# Minibinder design against a PAS domain-containing protein

The target was a PAS domain-containing protein from the Terrabacteria group.

Target sequence: MVSLLAARRVCWQHSMAQLPVELILMRQLASYLATPIFLVGPEGELLFYNEAAEGVLGYRFDEAVELPLAQWIREFPLFNTESGEPLSVDEIPVLRALRERDPVHGSLLYERPSGERVPVLATAIPLVGQGGRVLGAAAIFWPVSGGANA

Starting binder sequence: SERARRIAEIAAEVEEEKERIRRKFEGDDSPLAKVVVKFFELMADHLWAQLRELKDDLEEQERIAEQILEDFRRLAKAVAQ

Folding the sequences together gives this model.
Amino acid sequence: MVSLLAARRVCWQHSMAQLPVELILMRQLASYLATPIFLVGPEGELLFYNEAAEGVLGYRFDEAVELPLAQWIREFPLFNTESGEPLSVDEIPVLRALRERDPVHGSLLYERPSGERVPVLATAIPLVGQGGRVLGAAAIFWPVSGGANA
Amino acid sequence: SERARRIAEIAAEVEEEKERIRRKFEGDDSPLAKVVVKFFELMADHLWAQLRELKDDLEEQERIAEQILEDFRRLAKAVAQ
Repeated sequence: MVSLLAARRVCWQHSMAQLPVELILMRQLASYLATPIFLVGPEGELLFYNEAAEGVLGYRFDEAVELPLAQWIREFPLFNTESGEPLSVDEIPVLRALRERDPVHGSLLYERPSGERVPVLATAIPLVGQGGRVLGAAAIFWPVSGGANA
Repeated sequence: SERARRIAEIAAEVEEEKERIRRKFEGDDSPLAKVVVKFFELMADHLWAQLRELKDDLEEQERIAEQILEDFRRLAKAVAQ
């Protein structure tokens, strides 16, 4: 097994040095919360998800590097709660918030690596810096126990 | 009912604390102040969105509300430093 700790440490150091201070602070605040949080950059690339999100997603973040949009949508399959159809990029709450520059609320299904589909309620917001520039977006998501659509 | 009253109490507490934080950082243009205020707004907006989406499922509304309040208090404690 090649050292995952060494690779993780290098990638983490590099990412932190390149992020706007607002995103670094958002990551720090998210780490205090029991609420699952998913943070993306201005091109929709995955930047961070907290320990609570690891429990929902089924993956540890310690192996995560900045993942391009095309890659993380493959790793975290999302589906419409009513139809069961895969969500398009235009329907994913965190990406909608980023594109529309507005808060988004919605329900969706997440498929864990085990194949289990977990109903989730999500709230996403754009992260805005000086001059109104969009720096990224954050999503809060909650597994819903009462509405299982397997 | 008891559950509905508890949910209303949580919503009121969340709104009061959100407003207190907004006032505390009023006029503070630092990145920290902006991020903190935004996070409290996000948590409050999420609570209201969840309550609306869950409609008649008071048990689930209460569960979500309690989790949001707990995190709200954690964030408030962290900011007090």

All structures and binding outcomes below were computed predictions, not measurements.

## Round 1: Arg63→Glu

After Arg63→Glu, predicted affinity was about the same, and the baseline was kept. Arg63, in the binder's third helix, had only grazed target Pro143, Val144 and Ser145, and glutamate made no consistent contact. The charge reversal probably mattered little because the position contributed little.

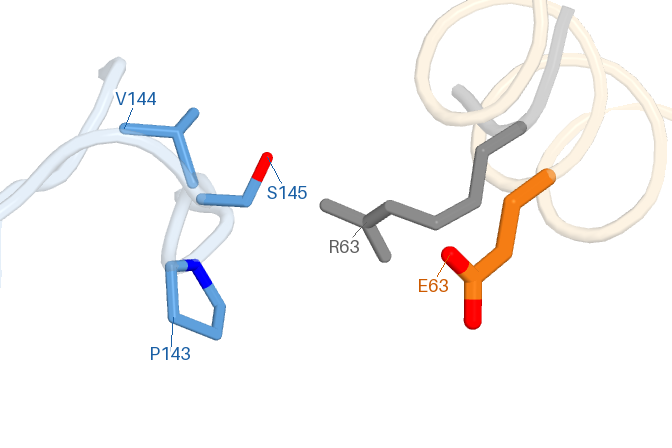
Arg63→Glu beside target Pro143, Val144 and Ser145, with the old side chain in gray, the new one in orange and target residues in blue. Only one of the repeated predictions is pictured each time, with dashes for its possible hydrogen bonds; some don't hold up in repeat predictions, and the text doesn't count them.

## Round 2: His46→Leu

Under His46→Leu, modelled binding was essentially unaffected, so histidine stayed. From the second helix, His46 had rested against target Ala122, Thr123, Ile140 and Trp142, hydrogen bonding to Thr123 and Trp142. Leucine touched only Thr123 and Ile140, suggesting that nonpolar packing could make up for those bonds.

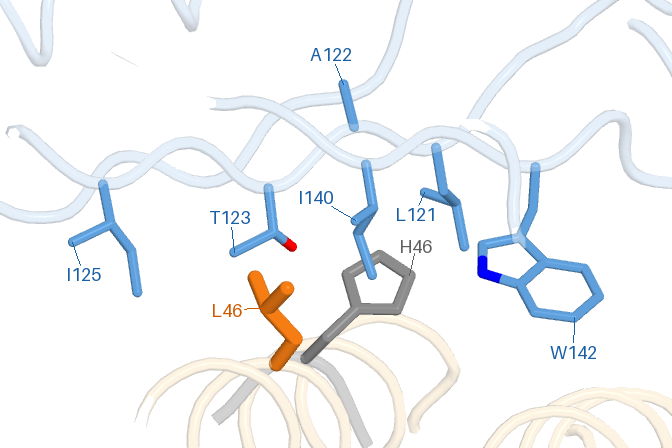
His46→Leu with target Ala122, Thr123, Ile140 and Trp142.

## Round 3: His46→Phe

Our model suggested that His46→Phe enhanced recognition of the target, and it entered the baseline. Phenylalanine gave up histidine's hydrogen bonds and its contact with target Ala122, but kept Thr123, Ile140 and Trp142 and reached Leu121. A larger, nonpolar ring seemed to suit this mostly hydrophobic strand surface. Binder Glu60 also gained a hydrogen bond to target Trp142.

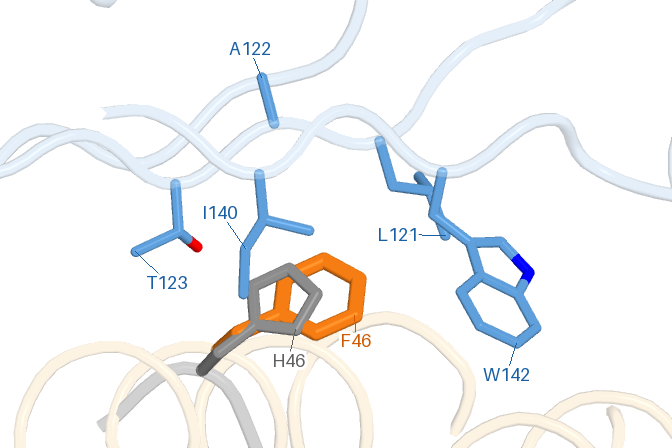
His46→Phe with target Leu121, Thr123, Ile140 and Trp142.

## Round 4: Asp71→Asn

The Asp71→Asn variant was predicted to bind far more weakly than the baseline and was dropped. Asp71, in the third helix, had lain against target Leu33 and Ala34, hydrogen bonding to the Thr35 side chain and the backbone of Ala34 and Thr35. Asparagine retained only the Leu33 contact and the side-chain bond. Its neutral amide was probably a poorer partner for the loop's backbone NH groups than a carboxylate.

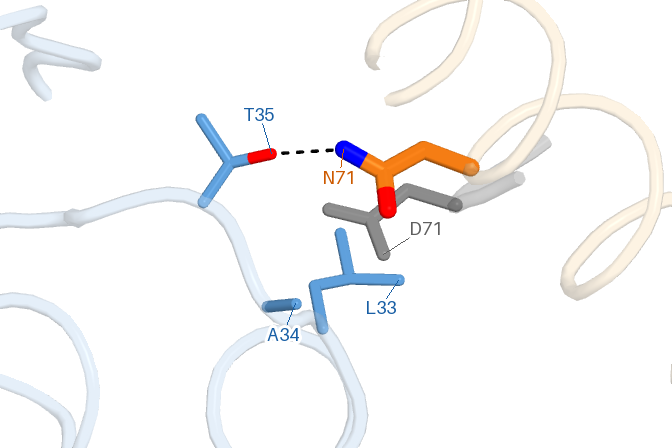
Asp71→Asn with target Leu33, Ala34 and Thr35.

## Round 5: Asp71→Gln

Binding of the Asp71→Gln variant was computed to be much worse than the baseline's, so aspartate stayed. Glutamine still touched target Ala34 and bonded to its backbone, but lost Leu33 and all bonding to Thr35. Neither amide reproduced aspartate's network, which pointed to a need for its short, charged side chain.

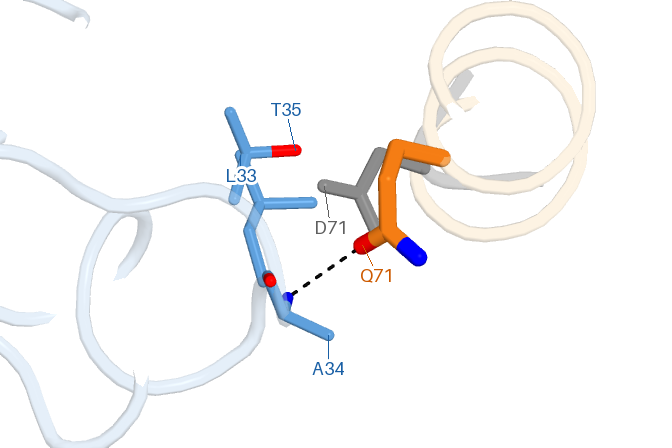
Asp71→Gln with target Leu33, Ala34 and Thr35.

## Round 6: Phe39→Leu

After Phe39→Leu, predicted affinity was higher, and the change was carried forward. In the second helix, Phe39 had contacted target Met26, Leu29, Ala30 and Ile37. Leucine kept Met26 and Leu29 and traded the others for Leu33, which binder Met43 now touched too. The smaller side chain may have let the helices settle together more comfortably.

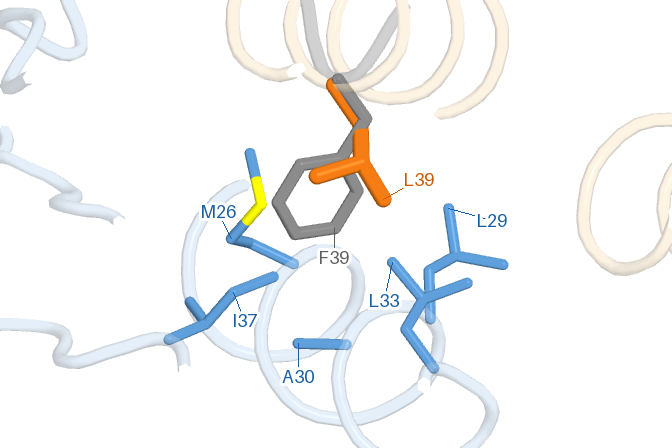
Phe39→Leu with target Met26, Leu29, Ala30, Leu33 and Ile37.

## Round 7: Leu39→Arg

Under Leu39→Arg, modelled binding was far worse, and leucine was retained. The complex could not be predicted with confidence, so arginine's contacts were unknown. A long, charged side chain was probably incompatible with the greasy patch that target Met26, Leu29 and Leu33 had offered leucine.

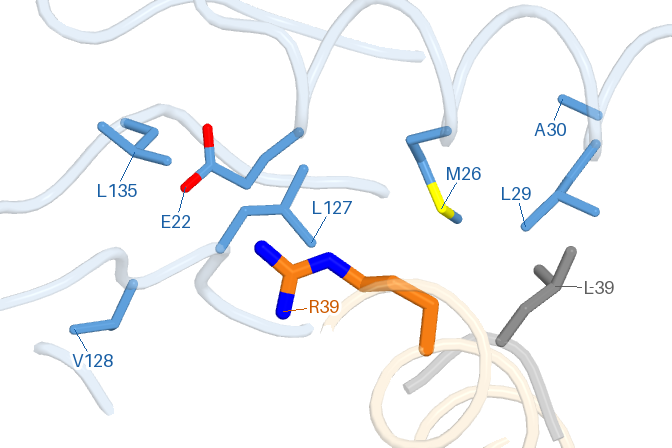
Leu39→Arg with target Glu22, Met26, Leu29 and Ala30.

## Round 8: Val35→Thr

Our model suggested that Val35→Thr had little effect on recognition, and the baseline stood. Val35, early in the second helix, had sat against target Glu22, Leu25 and Met26. Threonine, similar in shape, kept Leu25 and Met26 and exchanged Glu22 for Leu29. The site appeared to tolerate a hydroxyl group.

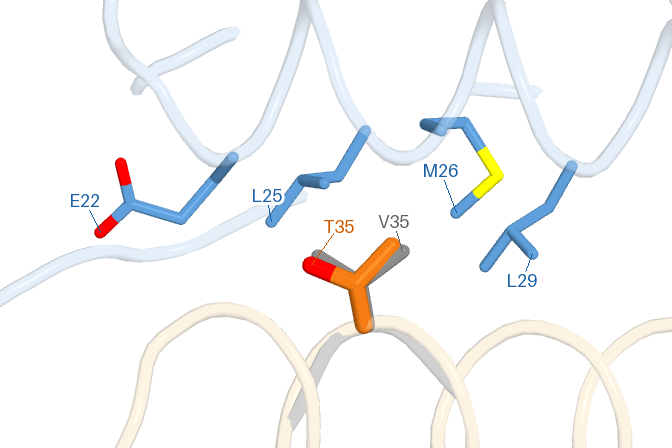
Val35→Thr with target Glu22, Leu25, Met26 and Leu29.

## Round 9: Leu42→Lys

The Leu42→Lys variant was by far the weaker predicted binder and was discarded. From the second helix, Leu42 had covered target Thr123, Ile125, Ala138 and Ile140, whereas lysine met only Thr123 and Ile125. Binder Leu39 also lost target Leu33, and binder Ala49 lost target His105. A charge on this largely nonpolar sheet probably unsettled the neighboring packing.

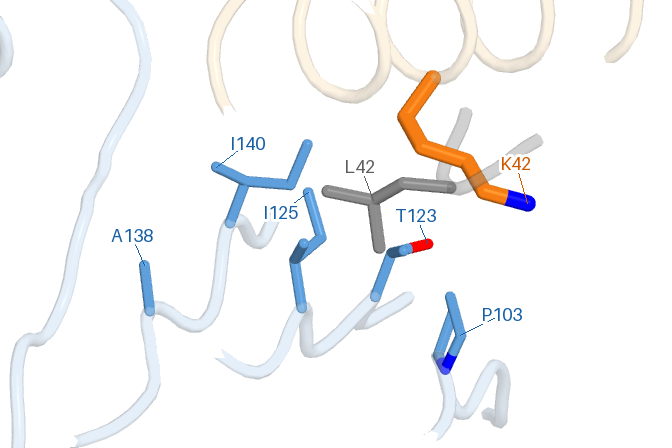
Leu42→Lys with target Thr123, Ile125, Ala138 and Ile140.

## Round 10: Glu60→Asp

The Glu60→Asp variant was judged worse than the baseline in predicted binding and was not kept. Glu60, in the third helix, had hydrogen bonded to target Trp142 and leaned on Val144. Aspartate only brushed Val144 and Ser145, apparently too short to maintain either interaction.

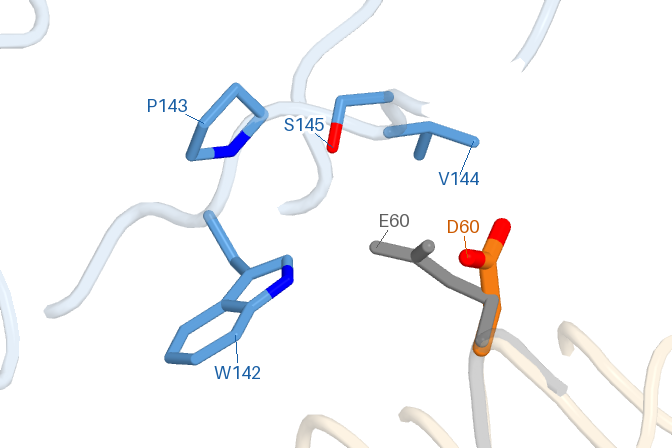
Glu60→Asp with target Trp142, Val144 and Ser145.

## Round 11: Leu32→Met

After Leu32→Met, expected affinity was about the same, and leucine stayed. Both side chains touched target Leu25 from the start of the second helix, so either hydrophobic residue seemed adequate. A new hydrogen bond between binder Arg63 and target Ser145 brought no evident benefit.

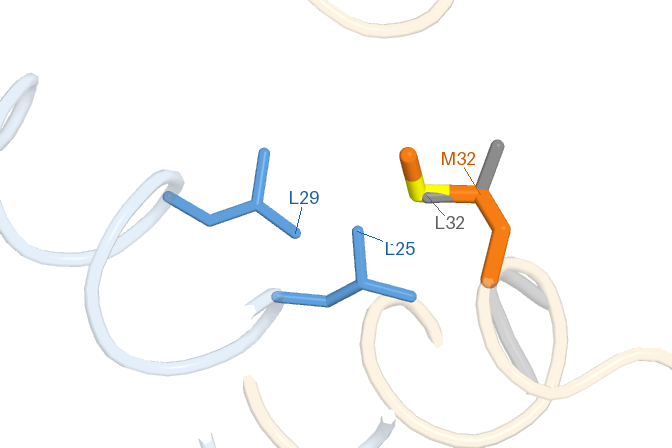
Leu32→Met with target Leu25 and Leu29.

## Round 12: Val35→Ser

Under Val35→Ser, predicted binding was largely unaffected, leaving the baseline unchanged. Serine gave up valine's packing against target Glu22, Leu25 and Met26 and hydrogen bonded to the Glu22 backbone instead. Together with the threonine result, this suggested that small side chains could serve here whether polar or not.

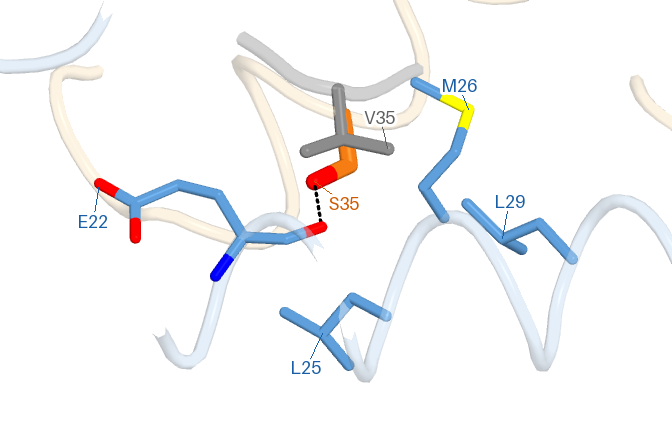
Val35→Ser with target Glu22, Leu25 and Met26.

## Round 13: Phe46→Met

Our model suggested that Phe46→Met greatly hindered recognition, so phenylalanine remained. Methionine kept target Thr123 and Ile140 but lost Leu121 and Trp142, much as leucine had lacked them earlier. Binder Met43 also lost target Leu33, and binder Glu60 shifted its hydrogen bond from target Trp142 to Ser145. A flexible chain evidently could not span the surface covered by the ring.

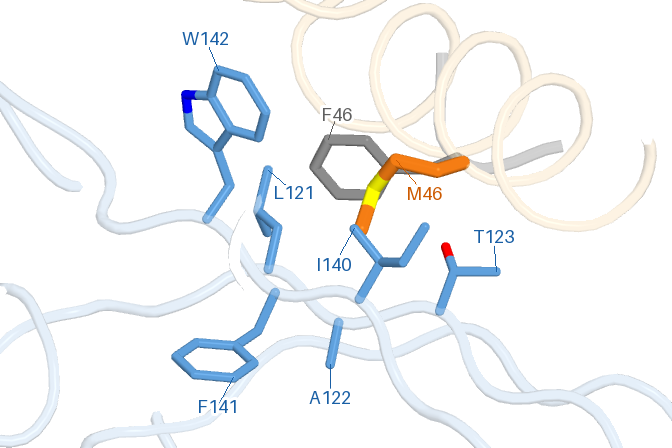
Phe46→Met with target Leu121, Thr123, Ile140 and Trp142.

## Round 14: Leu75→Phe

The Leu75→Phe variant was modelled as a much weaker binder than the baseline and was set aside. Both residues contacted target Leu29 from the third helix, and binder Arg74 even gained a hydrogen bond to the backbone of target Tyr32. The contacts did not explain the decline, though the ring may have been too bulky.

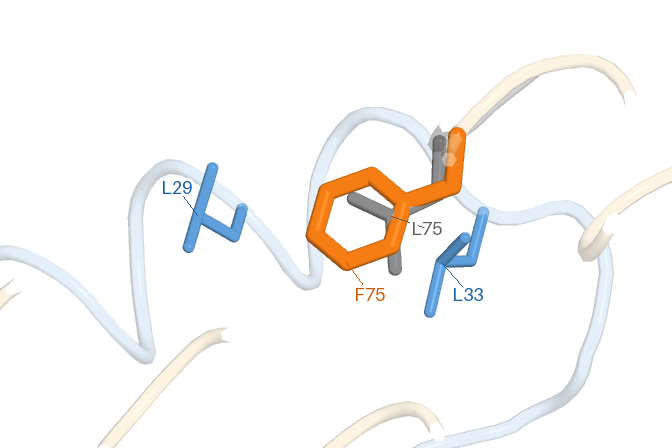
Leu75→Phe with target Leu29 and Leu33.

## Round 15: Leu54→Tyr

The Leu54→Tyr variant was judged roughly equivalent to the baseline in computed binding and was not adopted. In the loop between the second and third helices, tyrosine touched target Leu121 just as leucine had. The ring found no new partner, which may be why it added nothing.

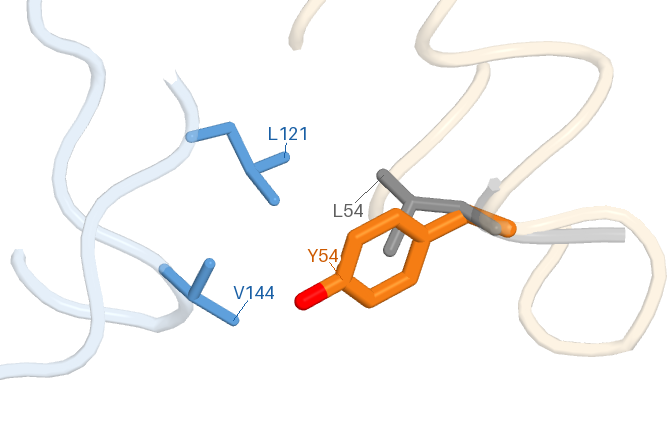
Leu54→Tyr with target Leu121 and Val144.

## Round 16: Glu60→Leu

After Glu60→Leu, predicted affinity was higher, and the variant became the baseline. Leucine lost glutamate's hydrogen bond to target Trp142 but kept the contact with Val144, while binder Ala78 came to touch target Tyr32. Read alongside the aspartate result, this suggested that nonpolar packing against Val144 mattered more than the bond or the charge.

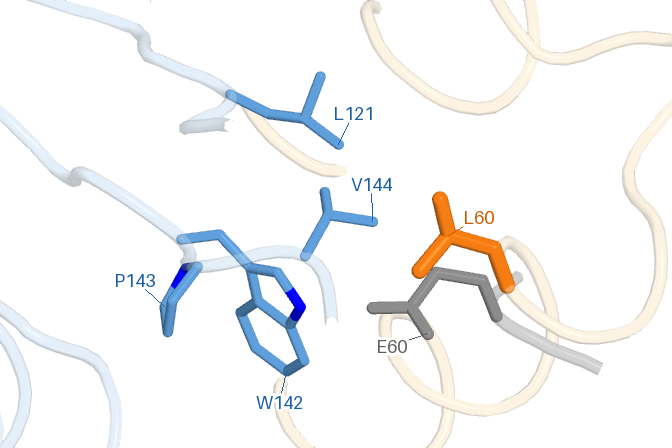
Glu60→Leu with target Trp142 and Val144.

## Round 17: Ala49→Phe

Under Ala49→Phe, modelled binding was better, and the change was kept. Ala49, late in the second helix, had reached only target His105, while phenylalanine extended to Gly106 and Leu121 as well. Binder Glu53 replaced Gln50 against target Leu121, and binder Leu54 and Ile68 gained target Val144 and Trp142, respectively. The ring probably filled space that alanine had left open over the strands.

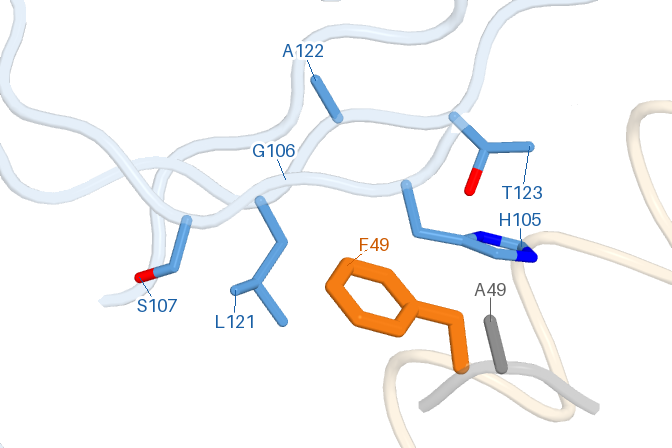
Ala49→Phe with target His105, Gly106 and Leu121.

## The final design

The best design combined His46→Phe, Phe39→Leu, Glu60→Leu and Ala49→Phe. It was predicted to bind far better than the starting design, with a confidently modelled interface.

Final binder sequence: SERARRIAEIAAEVEEEKERIRRKFEGDDSPLAKVVVKLFELMADFLWFQLRELKDDLELQERIAEQILEDFRRLAKAVAQ

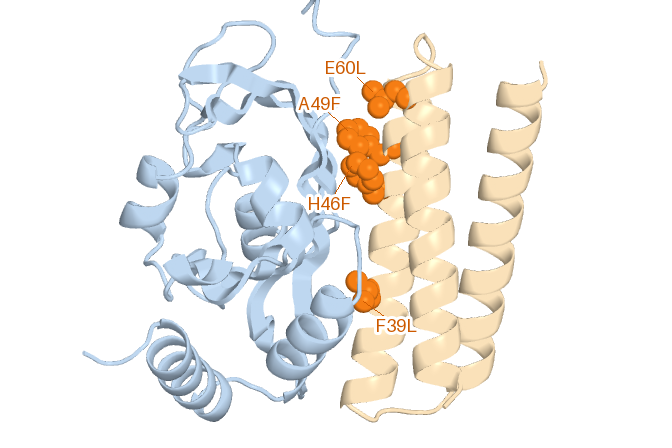
The whole final complex, with the target in pale blue, the binder in pale orange and side chains that differ from the start as orange spheres.

## What this target wants from a binder

The predictions favored a mostly hydrophobic face on the binder's second helix. Leucine suited position 39, against target Met26, Leu29 and Leu33, and position 42, against target Thr123, Ile125, Ala138 and Ile140. Phenylalanine was preferred at 46, spanning target Leu121 to Trp142, and at 49, over target His105, Gly106 and Leu121.

On the third helix, they favored aspartate at 71 as a polar anchor for the target's Ala34–Thr35 loop, leucine at 60 against target Val144, and leucine at 75 against target Leu29. Binder positions 32, 35, 54 and 63 tolerated the substitutions tried, without predicted gain.

The models argued against positive charge at binder positions 39 and 42, amides at 71, methionine at 46 and aspartate at 60. Larger rings were favored only selectively, as phenylalanine fared worse than leucine at both 39 and 75.